The target is a treble clef zinc finger domain-containing protein from Bacillus pseudomycoides, or possibly one domain of it.

Target sequence: MKKSFYDWCIENNKEHFLAEWDHEQNEDLEIKEIGYGSNKNAWWIGRCNHQWISTIKNRVRGNGCPICYEANGRKIAQILFYEMKIISQSKSLFY

Starting nanobody, numbered sequentially along the chain: QVQLQESGGGSVQAGGSLRLSCVASGSISSILLMDWYRQAPGKQRELVAGINIRGNTTYGDFVKGRFTISRDNAKNTVYLQMDSLKPEDTAVYYCAAVAEDDSGPVRNYWGHGTQVTVSS

Predicted structure:
């Protein structure tokens, strides 16, 4: 994969994925250098006002906000908050 | 740094029309996406419309063909033509942009909002 997530979004009319990028939570990721097929997790804030975590590859493949795809948003939101807390505590495990 | 300023809000009777404008200014390298959001008191902010650098548009489901977003790249301005207005369209309307300034990374920018009030 030679193309960055940033460049891929521009070339594919997916600039709204750039709007969803949580710049504060993703400060250790470089949006202009990370590949659009990357398996690294990133934080997203959707136009739906939900937050979630998923890989860049999953977002590029069309997998969006899990809360909007599920009828039970409360259950999904609790799971996502728990997973994000665990990932924040173990950021060093990415290397 | 990018600044966004909305204008064109006001009061109108149901069935009427308004045209909102949002002007982007400041140290702008590129504006990748410009959106309109709205927020009524006690409600969550919701997407009304968006337009990217190539002119591709997106609309919220509630719009149902009543609103049209357009862009004048020469003026760094986006417009929202609102027709067939309903009382439930009453809200503060915000301009938002995904933009790259001359010296910084890409960021989200927000305007201060303009009030739209639709009377029955």
């Amino acid at each position: 994969m030679k193309k960055s997530f940033y460049d891929w979004c521009i070339e594919n009319n997916k600039e709204h994925f750039l709007a969803e990028w949580d710049h504060e939570q993703n400060e250790d990721l470089e949006i202009k250098e990370i590949g659009y097929g990357s398996n690294k997790n990133a934080w997203w804030i959707g136009r739906c006002n939900h937050q979630w975590i998923s890989t860049i590859k999953n977002r590029v493949r069309g997998n969006g906000c899990p809360i909007c795809y599920e009828a039970n948003g409360r259950k999904i939101a609790q799971i996502l908050f728990y997973e994000m807390k665990i990932i924040s505590q173990s950021k060093s495990l990415f290397y | 740094q990018v600044q966004l300023q909305e204008s064109g809000g006001g009061s109108v009777q149901a069935g009427g029309s308004l045209r909102l404008s949002c002007v982007a200014s400041g140290s702008i390298s590129s504006i990748l996406l410009m959106d309109w959001y709205r927020q009524a008191p006690g409600k969550q902010r919701e997407l009304v419309a968006g337009i990217n650098i190539r002119g591709n548009t997106t609309y919220g489901d509630f719009v149902k063909g009543r609103f049209t977003i357009s862009r004048d790249n020469a003026k760094n301005t986006v417009y929202l033509q609102m027709d067939s207005l309903k009382p439930e369209d009453t809200a503060v309307y915000y301009c938002a942009a995904v933009a790259e300034d001359d010296s910084g990374p890409v960021r989200n920018y927000w305007g201060h909002g303009t009030q739209v009030t639709v009377s029955s």

All structures and binding outcomes described here are computed predictions rather than measurements.

The first trial puts glutamine in place of the nanobody's Leu32, in CDR1, and predicted affinity falls. Leucine packs against the target's Tyr6, Ile10 and Glu15, whereas the variant cannot be placed on the target with confidence. A polar amide probably suits this partly hydrophobic patch poorly, and the starting sequence remains the working design.

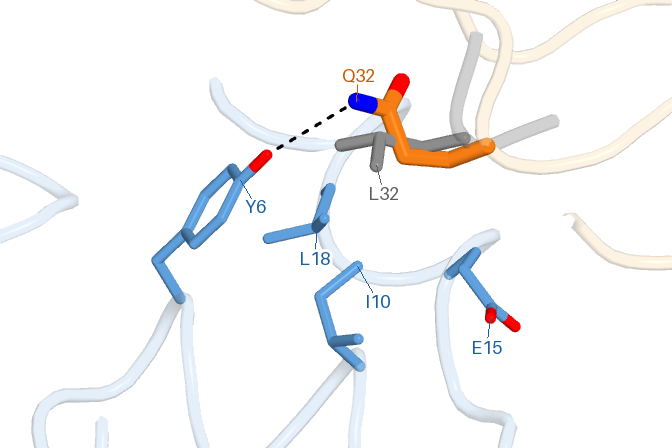
Glutamine in place of Leu32 near the target's Tyr6, Ile10, Glu15 and Leu18, with the old side chain gray, the new one orange and target residues blue. Dashes in these pictures mark polar contacts in a single prediction; some don't hold up in repeat predictions, and the text doesn't count them.

With arginine in place of Pro105, in CDR3, the nanobody is predicted to bind better. Neither residue touches the target consistently, so contacts do not explain the gain, although removing proline may free the loop's backbone. Arg105 enters the working design.

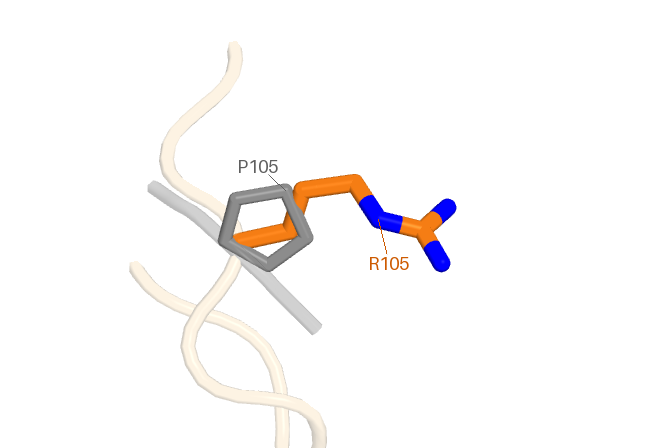
Arginine in place of Pro105, with no target residue close enough to draw.

Phenylalanine in place of Leu33, in CDR1, is expected to make a much weaker binder. Leucine rests against the target's Glu15 and His16, and no reliable binding position emerges without it. The larger, rigid ring may not fit there, and leucine stays.

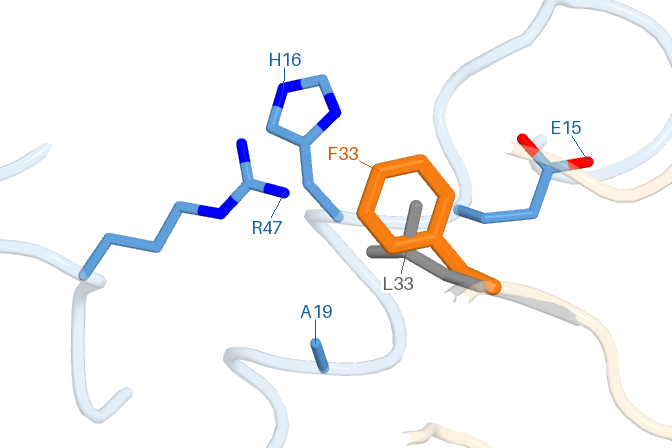
Phenylalanine in place of Leu33, overlaid on the earlier pose beside the target's Glu15, His16, Ala19 and Arg47.

Next comes tyrosine in place of Glu100, in CDR3, which lowers predicted affinity. Glutamate forms a hydrogen bond to the target's Tyr6 and a salt bridge to its Lys32, and tyrosine keeps only the former. The nanobody's Leu32 also loses the target's Ile10, while its Tyr37 and Asn56 gain contacts. A bulky neutral ring seems a poor match for glutamate's shape and charge, and it is not adopted.

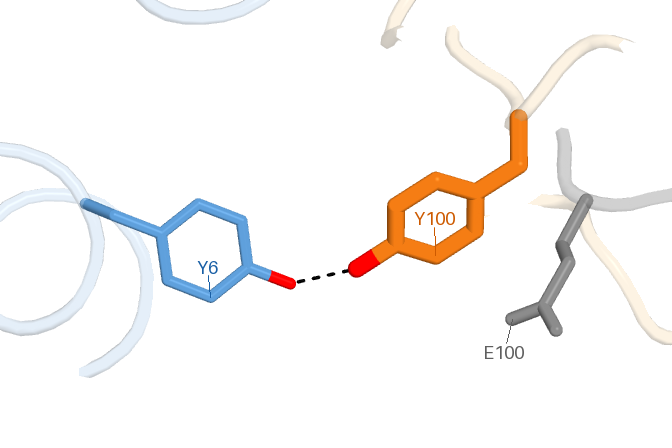
Tyrosine in place of Glu100 beside the target's Tyr6, with the old binder overlaid on the new pose.

Glutamine in place of Val106, also in CDR3, gives a design predicted to bind worse. Both residues pack against the target's Tyr6 and bond to its His23 through the backbone, but glutamine trades valine's packing on His23 for a further hydrogen bond. Even with new bonds from the nanobody's Tyr37 and Arg107, the exchange does not pay, suggesting a preference for a compact nonpolar group. Valine is retained.

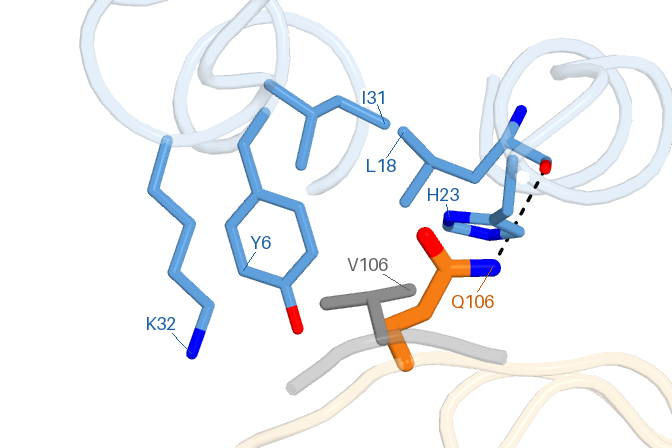
Glutamine in place of Val106 among the target's Tyr6, Leu18, His23, Ile31 and Lys32.

When arginine is put in place of Ser30, in CDR1, predicted affinity rises. Serine only grazes the target's Tyr6, while the longer arginine reaches it with a hydrogen bond, which may contribute to the gain. The framework residue Tyr37 also packs against and bonds to the target's Arg47, though it does so in the two preceding, unfavorable trials as well. Arg30 is carried forward.

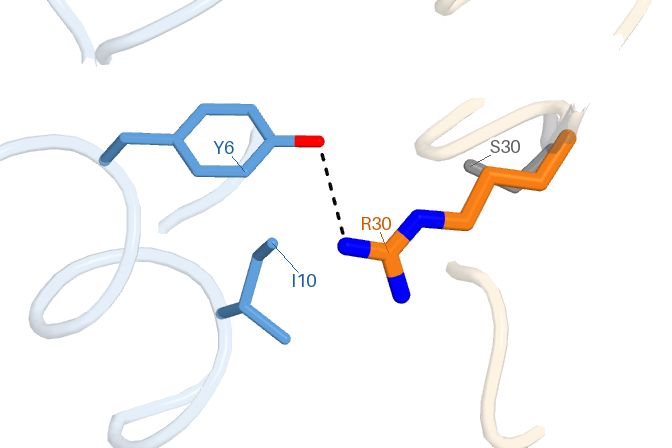
Arginine in place of Ser30 near the target's Tyr6 and Ile10.

Leucine in place of Asp35, in CDR1, makes predicted affinity fall sharply. Aspartate forms a salt bridge with the target's Arg47, whereas leucine finds no lasting partner, and the nanobody's Tyr37 loses its hydrogen bond to the same arginine. A hydrophobic side chain seems ill suited to facing this charge, so the working design keeps aspartate.

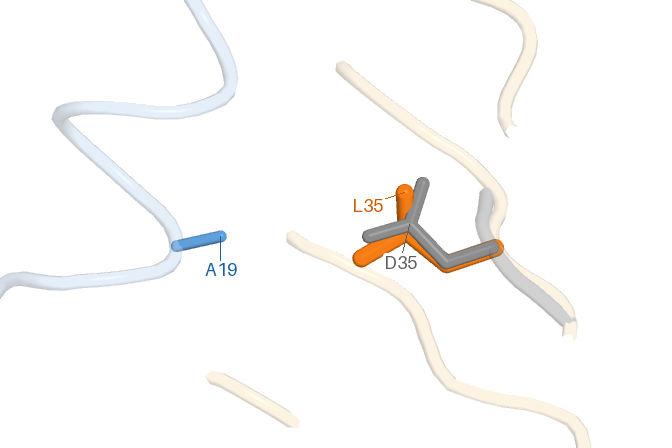
Leucine in place of Asp35 near the target's Ala19, with the old binder overlaid on the new pose.

With leucine in place of Ile53, in CDR2, predicted binding is essentially unchanged. Isoleucine brushes the target's Glu15, and leucine brushes both Glu15 and Ile10, while the nanobody's Arg54 gains a hydrogen bond to the backbone of the target's Glu11. Such light contact probably discriminates little between isomers, and the replacement is set aside.

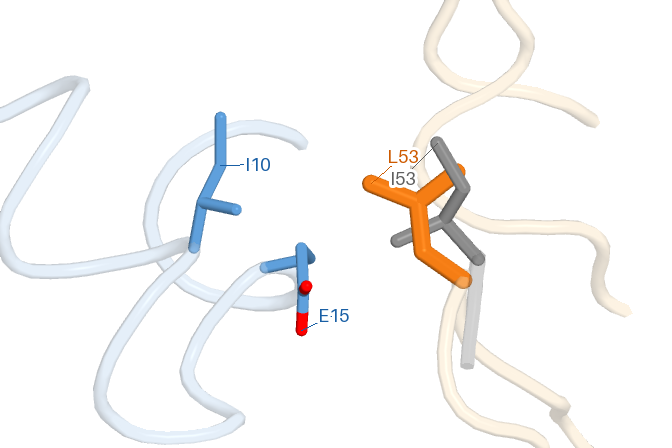
Leucine in place of Ile53 near the target's Ile10 and Glu15.

Threonine in place of Ser103, in CDR3, leaves predicted affinity about level. Neither small hydroxyl side chain holds a contact with the target, and the loss of the bond from the nanobody's Tyr37 to the target's Arg47 has no evident cost. Serine stays.

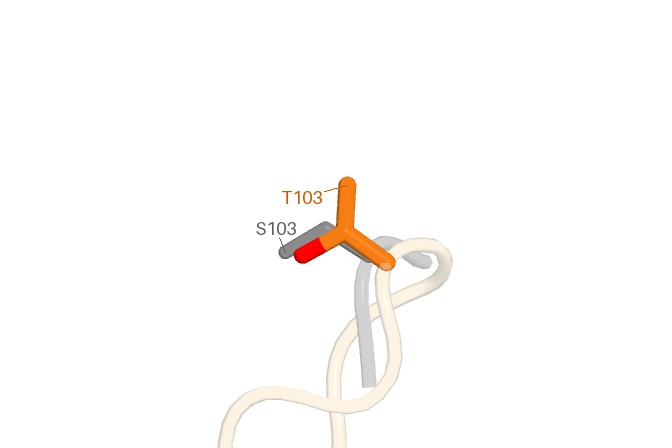
Threonine in place of Ser103, with no target residue within drawing range.

A design with lysine in place of Arg107, in CDR3, is expected to bind about as well as before. Arginine packs against the target's His23, which lysine only skims. The nanobody's Val106 gains packing on the target's Ile31, while its Tyr37 lets go of the target's Arg47. These changes may offset one another, and the working design is unaltered.

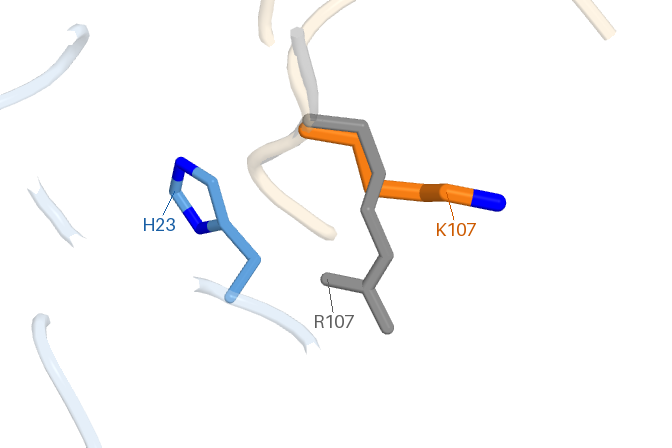
Lysine in place of Arg107 beside the target's His23.

Alanine in place of Arg54, in CDR2, makes little difference to predicted affinity. Arginine forms hydrogen bonds to the target's Asn13 and Ile10 backbone and a salt bridge to its Glu15, while alanine merely grazes Asn13. Polar contacts may yield little net benefit when water can satisfy the same groups. With nothing gained, arginine remains.

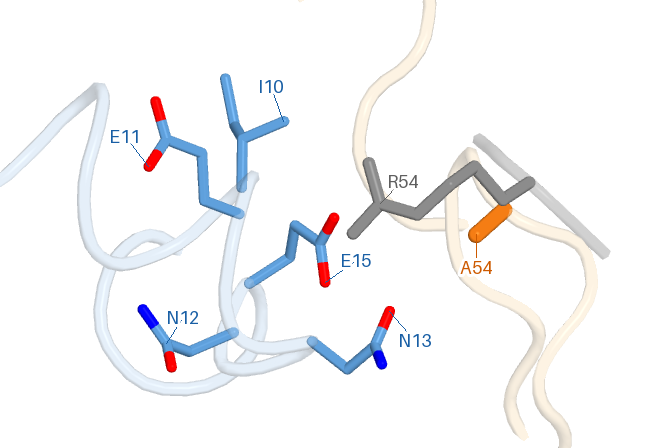
Alanine in place of Arg54 near the target's Ile10, Glu11, Asn12, Asn13 and Glu15.

The next trial combines isoleucine in place of Asp35 with tyrosine in place of Asn52, in CDR2, and the result is expected to be a far weaker binder. The nanobody shifts, and isoleucine packs on the target's Leu93 and Phe94 instead of pairing with its Arg47, which the nanobody's Tyr37 and Leu47 also release. Tyrosine gives up asparagine's hydrogen bonds to the target's Asn13 and Glu15, packing against both and bonding to His16. The loss echoes leucine at position 35, but the two replacements cannot be judged separately, and neither is kept.

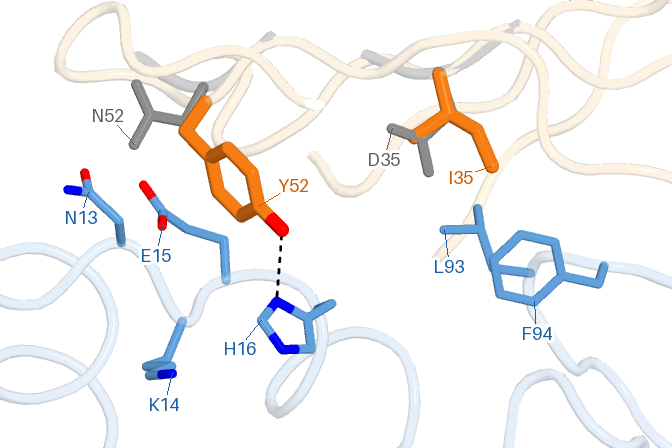
Tyrosine in place of Asn52 and isoleucine in place of Asp35, with the old binder overlaid on the new pose and the target's Asn13, Glu15, His16, Leu93 and Phe94 shown.

Tryptophan in place of Arg30 is predicted to bind worse. Both side chains form a hydrogen bond to the target's Tyr6, so that bond cannot account for the difference. Arginine's flexibility or charge may matter too, and it stays in the working design.

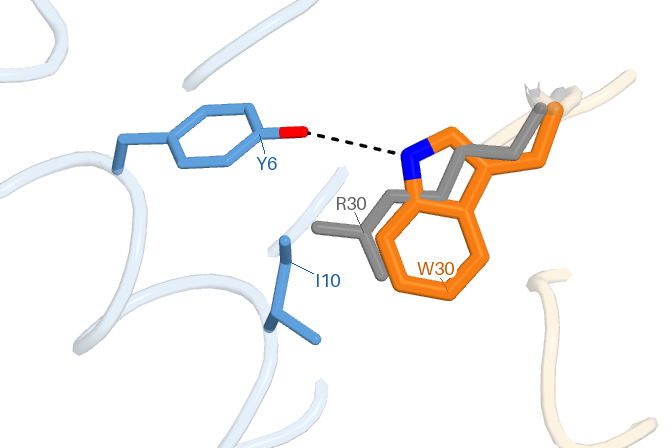
Tryptophan in place of Arg30 near the target's Tyr6 and Ile10.

With tyrosine in place of both Asn56, in CDR2, and Gly104, in CDR3, predicted affinity drops. Tyr56 packs on the target's Asn13, which asparagine only brushes, but Tyr104 loses glycine's backbone hydrogen bond to the target's Lys32. The nanobody's Arg54 gains contact with the target's Glu11, while Val98 and Val106 lose their packing on the target's Leu18 and His23, respectively. A disturbed CDR3 is a plausible cause, though neither replacement is tested alone, and both are discarded.

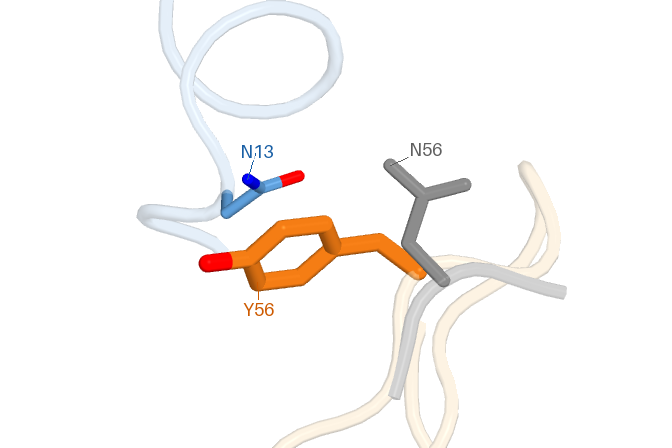
Tyrosine in place of Asn56 beside the target's Asn13, with the old binder overlaid on the new pose.

Aspartate in place of Arg54 leaves predicted affinity much as it was. Arginine's polar contacts give way to a negative charge near the target's Glu15, and the nanobody's Tyr37 loses the target's Arg47. Tolerance of both alanine and a reversed charge suggests that position 54 contributes little. The working design keeps arginine.

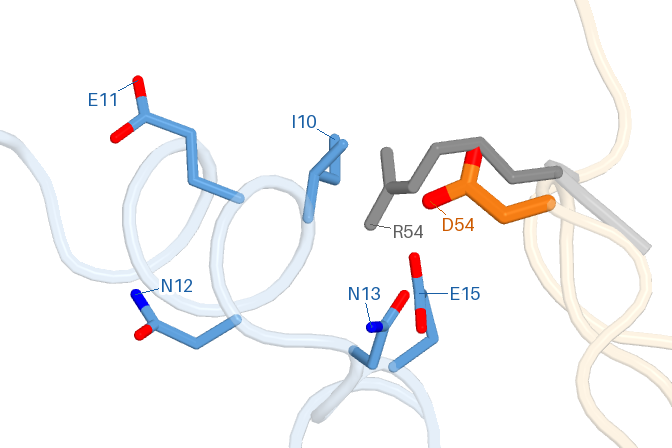
Aspartate in place of Arg54 near the target's Ile10, Glu11, Asn12, Asn13 and Glu15.

Leucine in place of both Ile53 and the CDR3 residue Asn108 is expected to make a stronger binder. Asparagine packs on the target's Ala19 and bonds to its backbone, whereas Leu108, in a shifted pose, packs on the target's Arg47, perhaps along its aliphatic stem. Leu53 just brushes the target's Ile10, and since it is neutral alone, Leu108 is the likelier source of the gain. The nanobody's Leu32 moves from the target's Tyr6 and Ile10 to its Glu15, and Arg54 engages the target's Glu11. The nanobody's Asp35 loses its salt bridge, so that pairing appears dispensable in this arrangement. Both leucines join the working design.

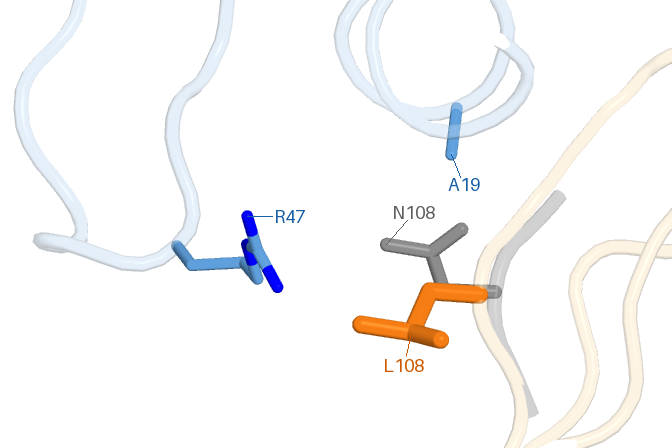
Leucine in place of Asn108 near the target's Ala19 and Arg47, with the old binder overlaid on the new pose.

Aspartate in place of Glu100 is predicted to bind much worse. It preserves the hydrogen bond and packing with the target's Tyr6 and the salt bridge to its Lys32, but the nanobody shifts. Its Val98 loses the target's Glu15 and its Leu108 loses the target's Arg47, although new packing forms elsewhere. The shorter side chain may reach the same partners only by displacing the rest of the interface, and glutamate is retained.

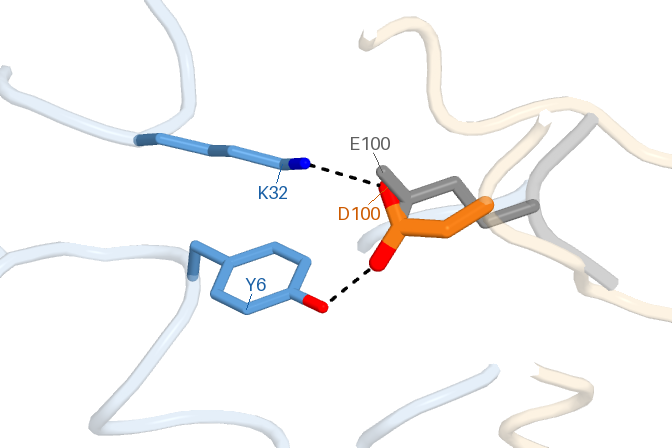
Aspartate in place of Glu100 beside the target's Tyr6 and Lys32.

The best design overall carries Arg30, Leu53, Arg105 and Leu108. It is predicted to bind far better than the starting nanobody, with moderate confidence in the modelled interface.

Final sequence: QVQLQESGGGSVQAGGSLRLSCVASGSISRILLMDWYRQAPGKQRELVAGINLRGNTTYGDFVKGRFTISRDNAKNTVYLQMDSLKPEDTAVYYCAAVAEDDSGRVRLYWGHGTQVTVSS

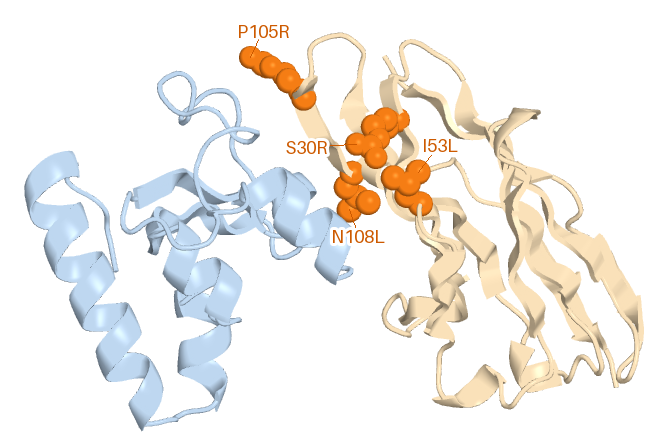
The final complex, with the target pale blue, the nanobody pale orange and side chains that differ from the start as orange spheres.

Against this target, the predictions favor polar side chains of the right reach around its Tyr6 and Lys32: glutamate at nanobody position 100 meets both, and arginine at 30 bonds to Tyr6. They favor aliphatic packing from the nanobody's Leu32, Leu33 and Val98 against the target's Glu15, from Val106 against the target's Leu18, and probably from Leu108 against the target's Arg47. The nanobody's Asn52 bonds to the target's Asn13 and Glu15, and its Tyr37 to the target's Arg47, though neither is tested alone. Arginine is preferred to proline at 105 and packs on the target's His23 in the final model, while positions 53, 54, 103 and 107 tolerate the replacements tried.

The predictions disfavor glutamine at 32 or 106, large rings at 30, 33 or 100, a shorter acid at 100, and a hydrophobic residue at 35, at least while aspartate there pairs with the target's Arg47. Overall, they appear to reward side chains that fit the whole interface more than those that simply add hydrogen bonds.